Mutating a nanobody against a DUF4362 protein

The target is a DUF4362 domain-containing protein from Desulfitobacteriaceae: MSLTACSALFPYYSSNKAIENGDVVVSGSKIYNIDKLDKFIDSINRGEKTKVQIDKYNIKNNPAMYIIEFDGKLLSYSFARPSDDDSKDILAGVNPEIEKASREENEDGINYYLTDNRGVKTCIFTVPK

The starting binder is a nanobody (VHH): QVQLVESGGGLVQSGDSLRLSCTASGRTSGFFLMGWYRQAPGKRRELVADIFYGGSANYADSVKGRFTISRDNTKDTVYLQMNSLKPEDTAVYYCNALSLALAELYWGKGTQVTVSS

Computed backbone of the complex, before any changes:
Amino acid sequence: MSLTACSALFPYYSSNKAIENGDVVVSGSKIYNIDKLDKFIDSINRGEKTKVQIDKYNIKNNPAMYIIEFDGKLLSYSFARPSDDDSKDILAGVNPEIEKASREENEDGINYYLTDNRGVKTCIFTVPK
Amino acid sequence: QVQLVESGGGLVQSGDSLRLSCTASGRTSGFFLMGWYRQAPGKRRELVADIFYGGSANYADSVKGRFTISRDNTKDTVYLQMNSLKPEDTAVYYCNALSLALAELYWGKGTQVTVSS
């Protein structure tokens, strides 16, 4: 059912609901379900189809949500702010070829990377120290 | 905080070229994705092209072969080279940049491109 006449009455996709659904959730200084991101990394390195959703909540408990999918070779992603009318125009068209994923611990924290077929590392998430 | 500033728009004739630039200012650690969208009066904002941090790019069918997106990660700048412009390319062009690490999407204020026949 669409976001029809009742959309103003539905609650936001709350952080509690997101945690229950198994999303990686960032709320304040806390990160929930980080094991799902670790599993995402492991699945990429095994060449297995996988996806992860990461939701970041601001002070008003409004989420910014992104979904990263790997089909065994290509990455796709989407980004949304449900409270922002323009969010659905942000869907990415590019599908880079990903060869591996890694996590690297340094002085700043734990950084999660994807490495494409040209060897370029791109940080997709940071757990701060 | 991050601000995106577009430049390079203007009024040109059909068949001409333009090059748009968009530079991010403020503290950044690079952007997973940068892109160009456009919006003509009375129409929805549509993707023109986007480009991954590693350089892989995607284009709308209507601009393939005529437009080229590129980025300079050392300057946090994305470019759109627009060749063989047509009146139907007339729109406000917006850049955007997605930081996955910060879960933030930034938009520029837009630059007008007008292509006369």

The site lies mostly on target strands, which present aromatic Y66, Y77 and F79 and aliphatic V94 and I124. Charged target residues include K56, R81, R118 and K121. Numbering is sequential along each chain and follows no antibody scheme. Every structure and every change in affinity described here is a computational estimate, not a measurement. Each mutant is made from and compared with the parent sequence, the best design so far. Replacements are always in the binder.

Problem. Evaluate the effect of L33N in CDR1 and S56N in CDR2 on affinity for the target.

Solution. Predicted affinity increases, and this mutant becomes the parent sequence. L33 lies against target Y77 and A92; asparagine gives up A92 but adds a hydrogen bond to Y77. N56 settles against target V94 and P96, which serine only grazes. Either replacement could account for the gain.

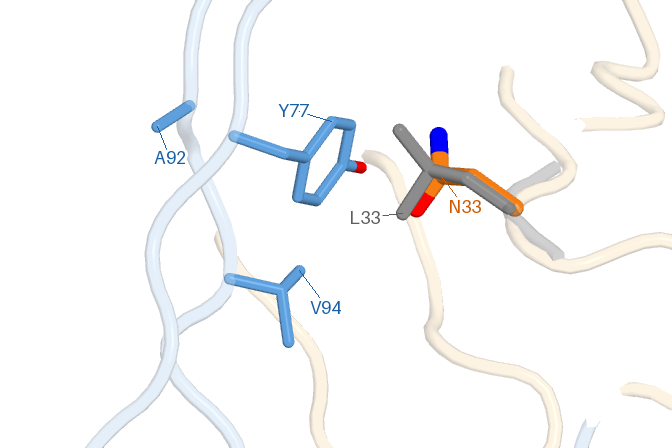
L33N beside target Y77, A92 and V94, with the old side chain gray, the new one orange and target residues blue. Only one of the repeated predictions is pictured each time, with dashes for its possible hydrogen bonds; the discussion ignores those that don't recur across predictions.

Problem. True or false: with L100S in CDR3, the binder no longer binds as well as the parent sequence.

Solution. True, it is predicted to bind far less well. L100 nestles against target Y66 and I124, and its backbone hydrogen-bonds to Y66. The mutant cannot be placed reliably, probably because small, polar serine leaves that hydrophobic space unfilled.

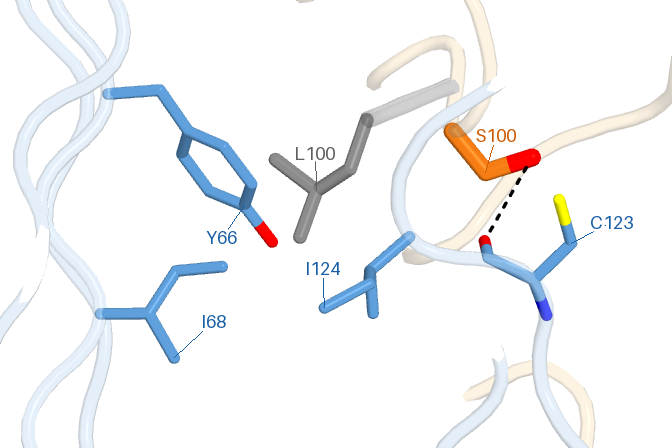
L100S among target Y66, I68, C123 and I124.

Problem. If R27N in CDR1 and A103E in CDR3 were made, would you call the result a stronger or weaker binder?

Solution. Much weaker, by prediction. R27 has no consistent partner, whereas A103 sits against target K56 and Y66. Glutamate may crowd that spot, but the mutant has no dependable bound model, and neither replacement is tested alone.

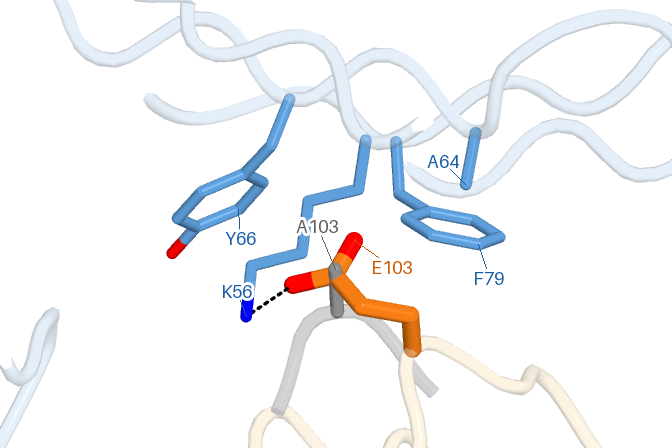
A103E near target K56, A64, Y66 and F79.

Problem. Evaluate the effect of F52G in CDR2 and L98W in CDR3.

Solution. Computed affinity decreases sharply. F52 covers target V94, P96 and D116, while L98 meets target Y77 and F79. Glycine removes a ring and tryptophan adds bulk. Either could spoil the fit, and the mutant's position on the target is uncertain.

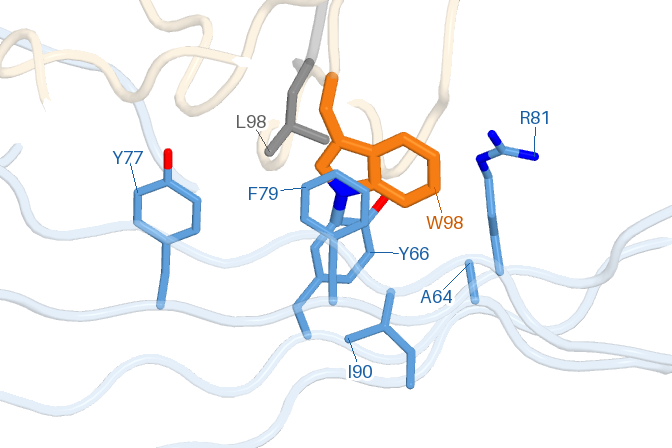
L98W amid target Y66, Y77, F79 and R81.

Problem. True or false: with L98F and L102I in CDR3, the binder no longer matches the parent sequence.

Solution. True, modelled binding is far weaker, and no convincing complex emerges. L102 hydrogen-bonds to target K56 through its backbone, as isoleucine could in principle. A second aromatic at binder position 98 faring poorly suggests limited room beside target Y77 and F79, although neither is tested alone.

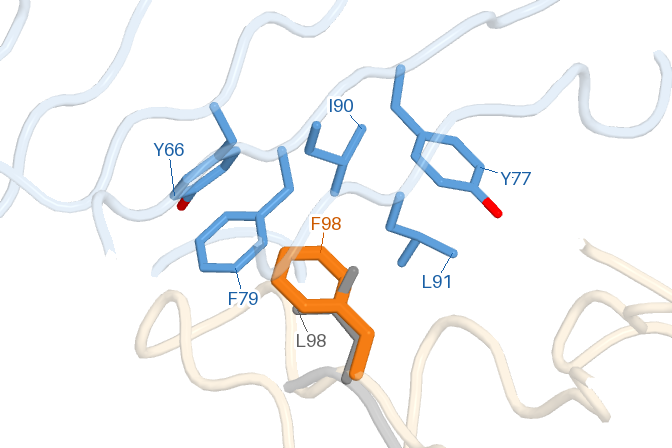
L98F beside target Y66, Y77 and F79.

Problem. Would E104F and L105E in CDR3 make a stronger or weaker binder?

Solution. Much weaker, as computed. F104 trades a salt bridge with target R81 for contacts with target K56 and Y66. E105 takes over that bridge and still touches target F79, but lies near the like charge of target D85. The binder shifts, losing the bond from its L100 to target Y66. Repulsion may contribute.

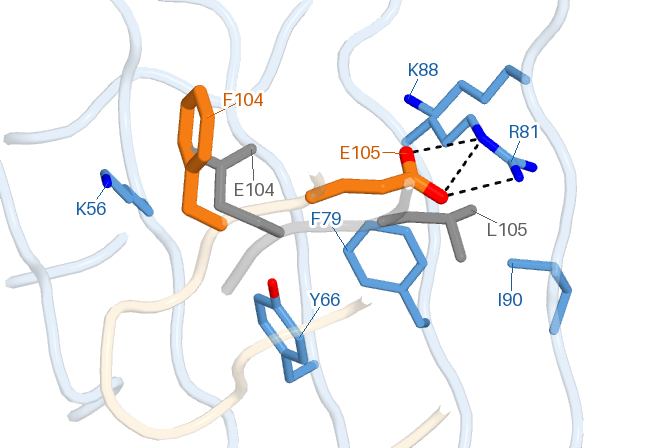
E104F and L105E with target K56, Y66, F79 and R81.

Problem. Evaluate the effect of G54D in CDR2 together with L105Y.

Solution. Predicted affinity falls steeply. The backbone hydrogen bond from G54 to target R118 gives way to aspartate contacts with target V94 and N95. Tyrosine, like leucine, meets target F79. The binder moves, separating its L98 from target Y77 and its F32 from target I124. A new salt bridge from binder R27 to target E107 apparently does not compensate.

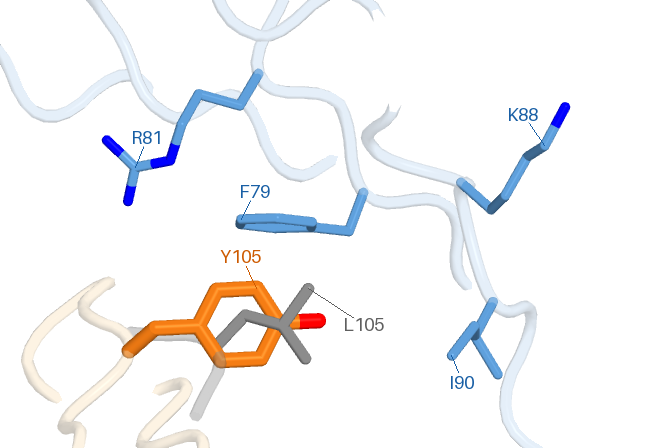
L105Y near target F79, R81, K88 and I90.

Problem. True or false: with F32L in CDR1, the binder no longer binds as well as the parent sequence.

Solution. True, it is expected to bind far less well. Phenylalanine spans target L75, Y77, T122 and I124, while leucine reaches only Y77. Both are hydrophobic, so the breadth of the ring seems to be what counts.

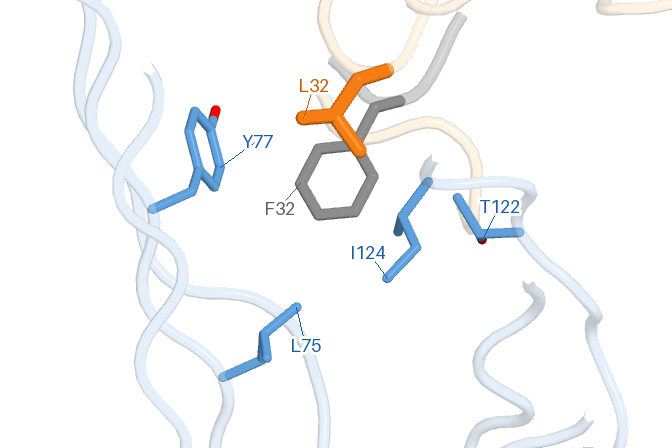
F32L against target L75, Y77, T122 and I124.

Problem. If L105P were made, would the binder be stronger or weaker?

Solution. Far weaker, the prediction says. L105 rests on target F79, but the mutant finds no reliable placement. Proline shortens the side chain's reach and restricts the backbone, which may distort CDR3.

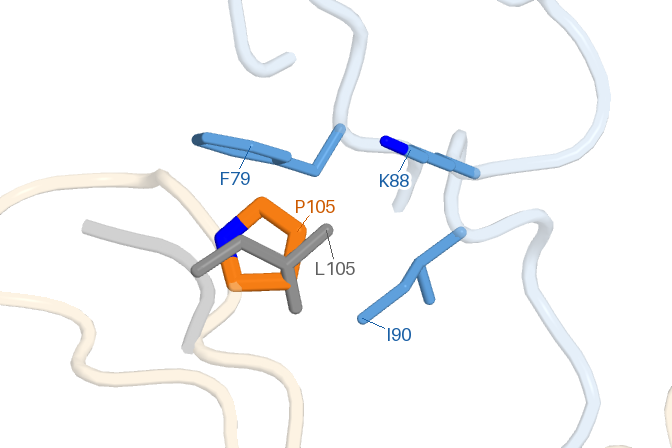
L105P laid onto the parent sequence's pose, near target F79, K88 and I90.

Problem. Evaluate the effect of Y53D in CDR2 and A101H in CDR3.

Solution. Computed affinity decreases greatly. Y53 lies along target V120 and T122, whereas aspartate only brushes target K121 and T122. Histidine keeps alanine's contact with target C123 and adds I124 and F125, while binder F32 loses I124. Lost packing may outweigh the additions, though the two effects cannot be separated.

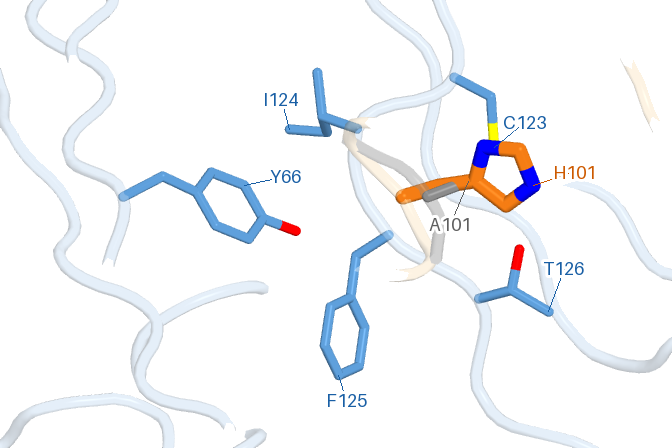
A101H alongside target C123, I124, F125 and T126.

Problem. True or false: with F32L and A103P, the binder no longer matches the parent sequence.

Solution. True, predicted binding is much weaker. L32 again keeps only target Y77. Proline retains alanine's partners, adding target F125 and a backbone hydrogen bond to target K56, but binder E104 loses its salt bridge and L100 its hydrogen bond. F32L is costly alone, so proline's own effect is unclear.

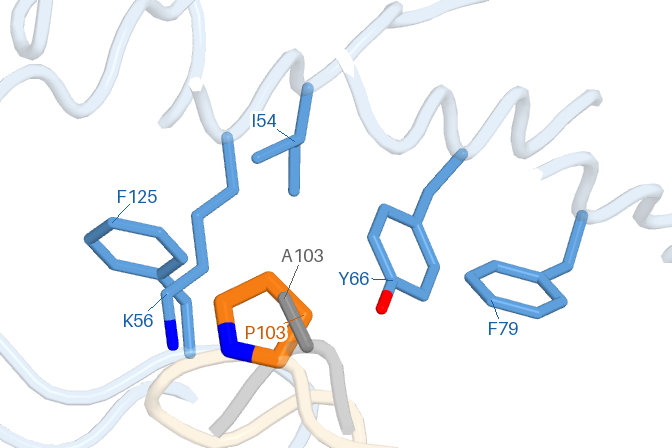
A103P near target K56, Y66 and F125.

Problem. Would G55L in CDR2 make a stronger or weaker binder?

Solution. Stronger, by prediction, and this mutant becomes the parent sequence. Glycine skims target R118, and leucine makes no lasting target contact. The contacts do not explain the gain.

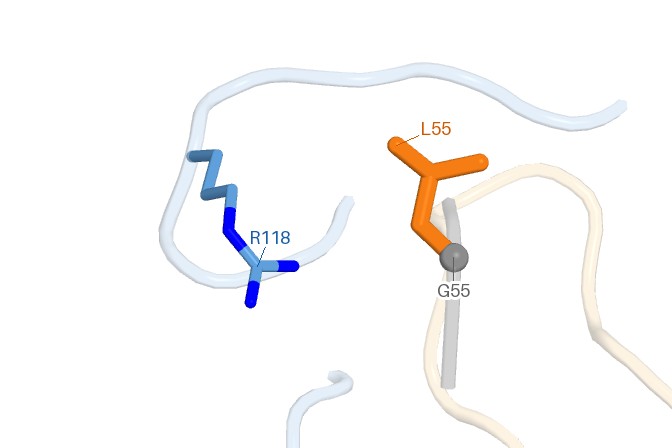
G55L with target R118.

Problem. Evaluate the effect of L105P on this new parent sequence.

Solution. Predicted affinity again drops sharply. L105 now touches target F79, R81, D89 and L91, and its backbone hydrogen-bonds to R81. The mutant yields no trustworthy complex, plausibly because proline lacks both leucine's reach and a backbone NH.

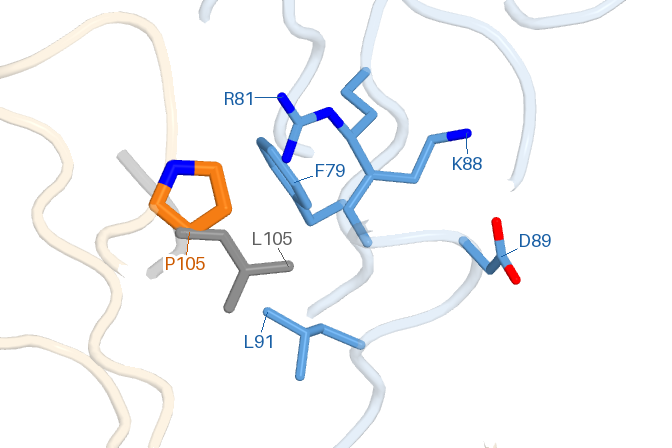
L105P among target F79, R81, D89 and L91.

Problem. True or false: with G54S and L105M, the binder no longer binds as well as the parent sequence.

Solution. True, it is modelled to bind far less well. Serine preserves the backbone bond to target R118. Methionine keeps target F79 but exchanges R81, D89 and L91 for D86 and K88. The binder shifts, and despite new hydrogen bonds to K88, its F32 leaves target I124 and its L98 leaves L91. Either replacement could cause the shift.

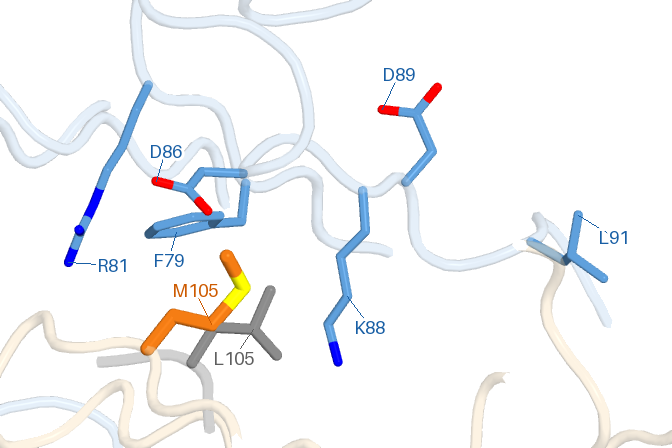
L105M near target F79, R81, D86, K88 and L91.

Problem. If Y53R and A101Q were made, would you call the result stronger or weaker?

Solution. Stronger, as computed, and both replacements join the parent sequence. Arginine keeps tyrosine's contacts with target V120 and T122 and adds a hydrogen bond to the backbone of target K121. Q101 retains target C123, pairs backbone to backbone with target I124 and hydrogen-bonds to target T126. Both add polar bonds along one strand without giving up packing, so either may help.

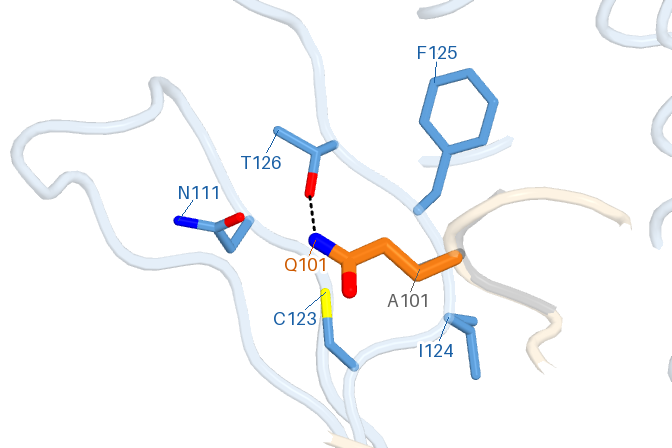
A101Q alongside target C123, I124 and T126.

Problem. Evaluate the effect of F52I on affinity.

Solution. Predicted affinity decreases. F52 now lies against target Y77, V94 and N95. Isoleucine exchanges V94 for target G93, and binder N56 loses target E97. Contacts appear elsewhere, including a salt bridge from binder E104 to target R81, but the flat ring seems to suit this patch better.

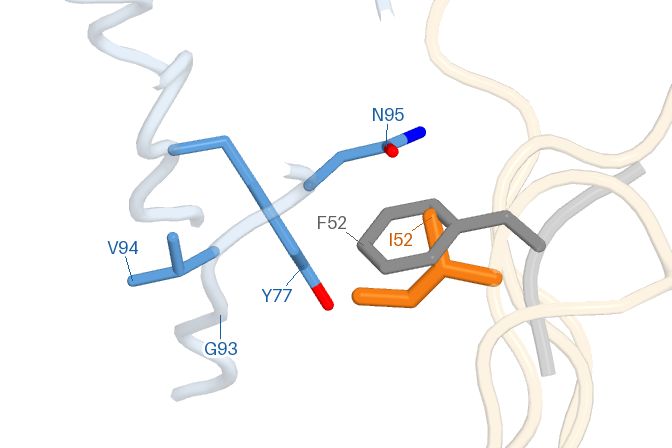
F52I beside target Y77, G93, V94 and N95.

Problem. True or false: with L100I, the binder no longer matches the parent sequence.

Solution. True, expected binding is far weaker. Isoleucine keeps target Y66 and I124 and the backbone hydrogen bond, but misses target I68. Branching closer to the backbone may limit its reach, although so small a contact change only partly explains so large a loss.

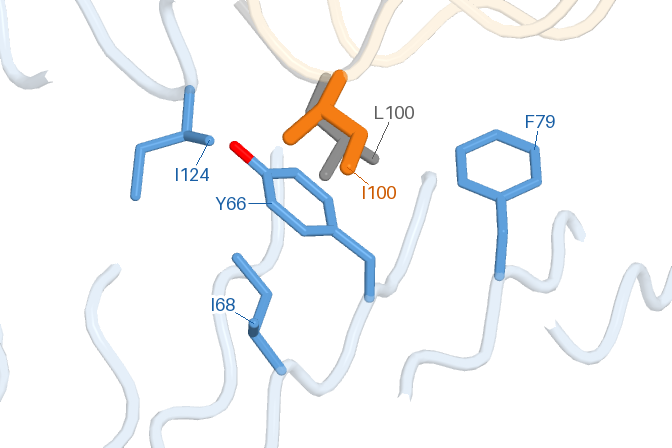
L100I among target Y66, I68, F79 and I124.

The best design carries L33N, Y53R, G55L, S56N and A101Q. It has a confidently modelled interface and is predicted to bind far better than the start: QVQLVESGGGLVQSGDSLRLSCTASGRTSGFFNMGWYRQAPGKRRELVADIFRGLNANYADSVKGRFTISRDNTKDTVYLQMNSLKPEDTAVYYCNALSLQLAELYWGKGTQVTVSS

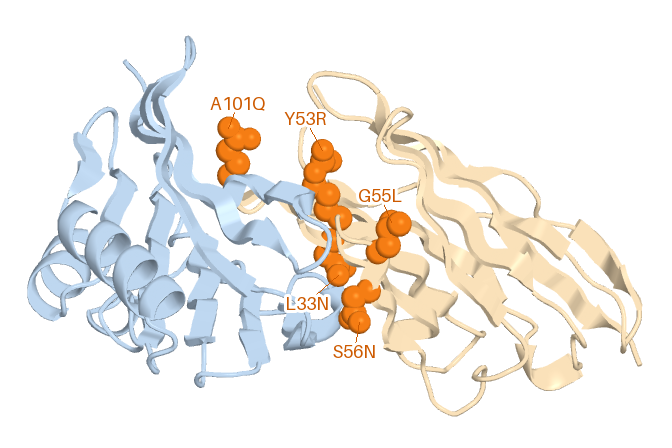
The final complex, with the target pale blue, the binder pale orange and side chains that differ from the start as orange spheres.

The predictions favor a closely fitted hydrophobic core: binder F32 and F52 around target Y77, and leucines at binder positions 98, 100 and 105 across target Y66, I68, F79, L91 and I124. Single replacements support all of these except L98, whose evidence comes from paired changes.

Around that core, they favor asparagines at binder positions 33 and 56, and long hydrogen-bonding side chains, R53 and Q101, along target V120 to T126, each supported only as a pair. Binder L55 helps for no visible reason. The predictions argue against shrinking either phenylalanine, putting serine or isoleucine at 100, or putting proline at 105. More tentatively, they disfavor aromatics at 98, acidic residues at 53 or 105, and replacing the small binder residues G54 and A103.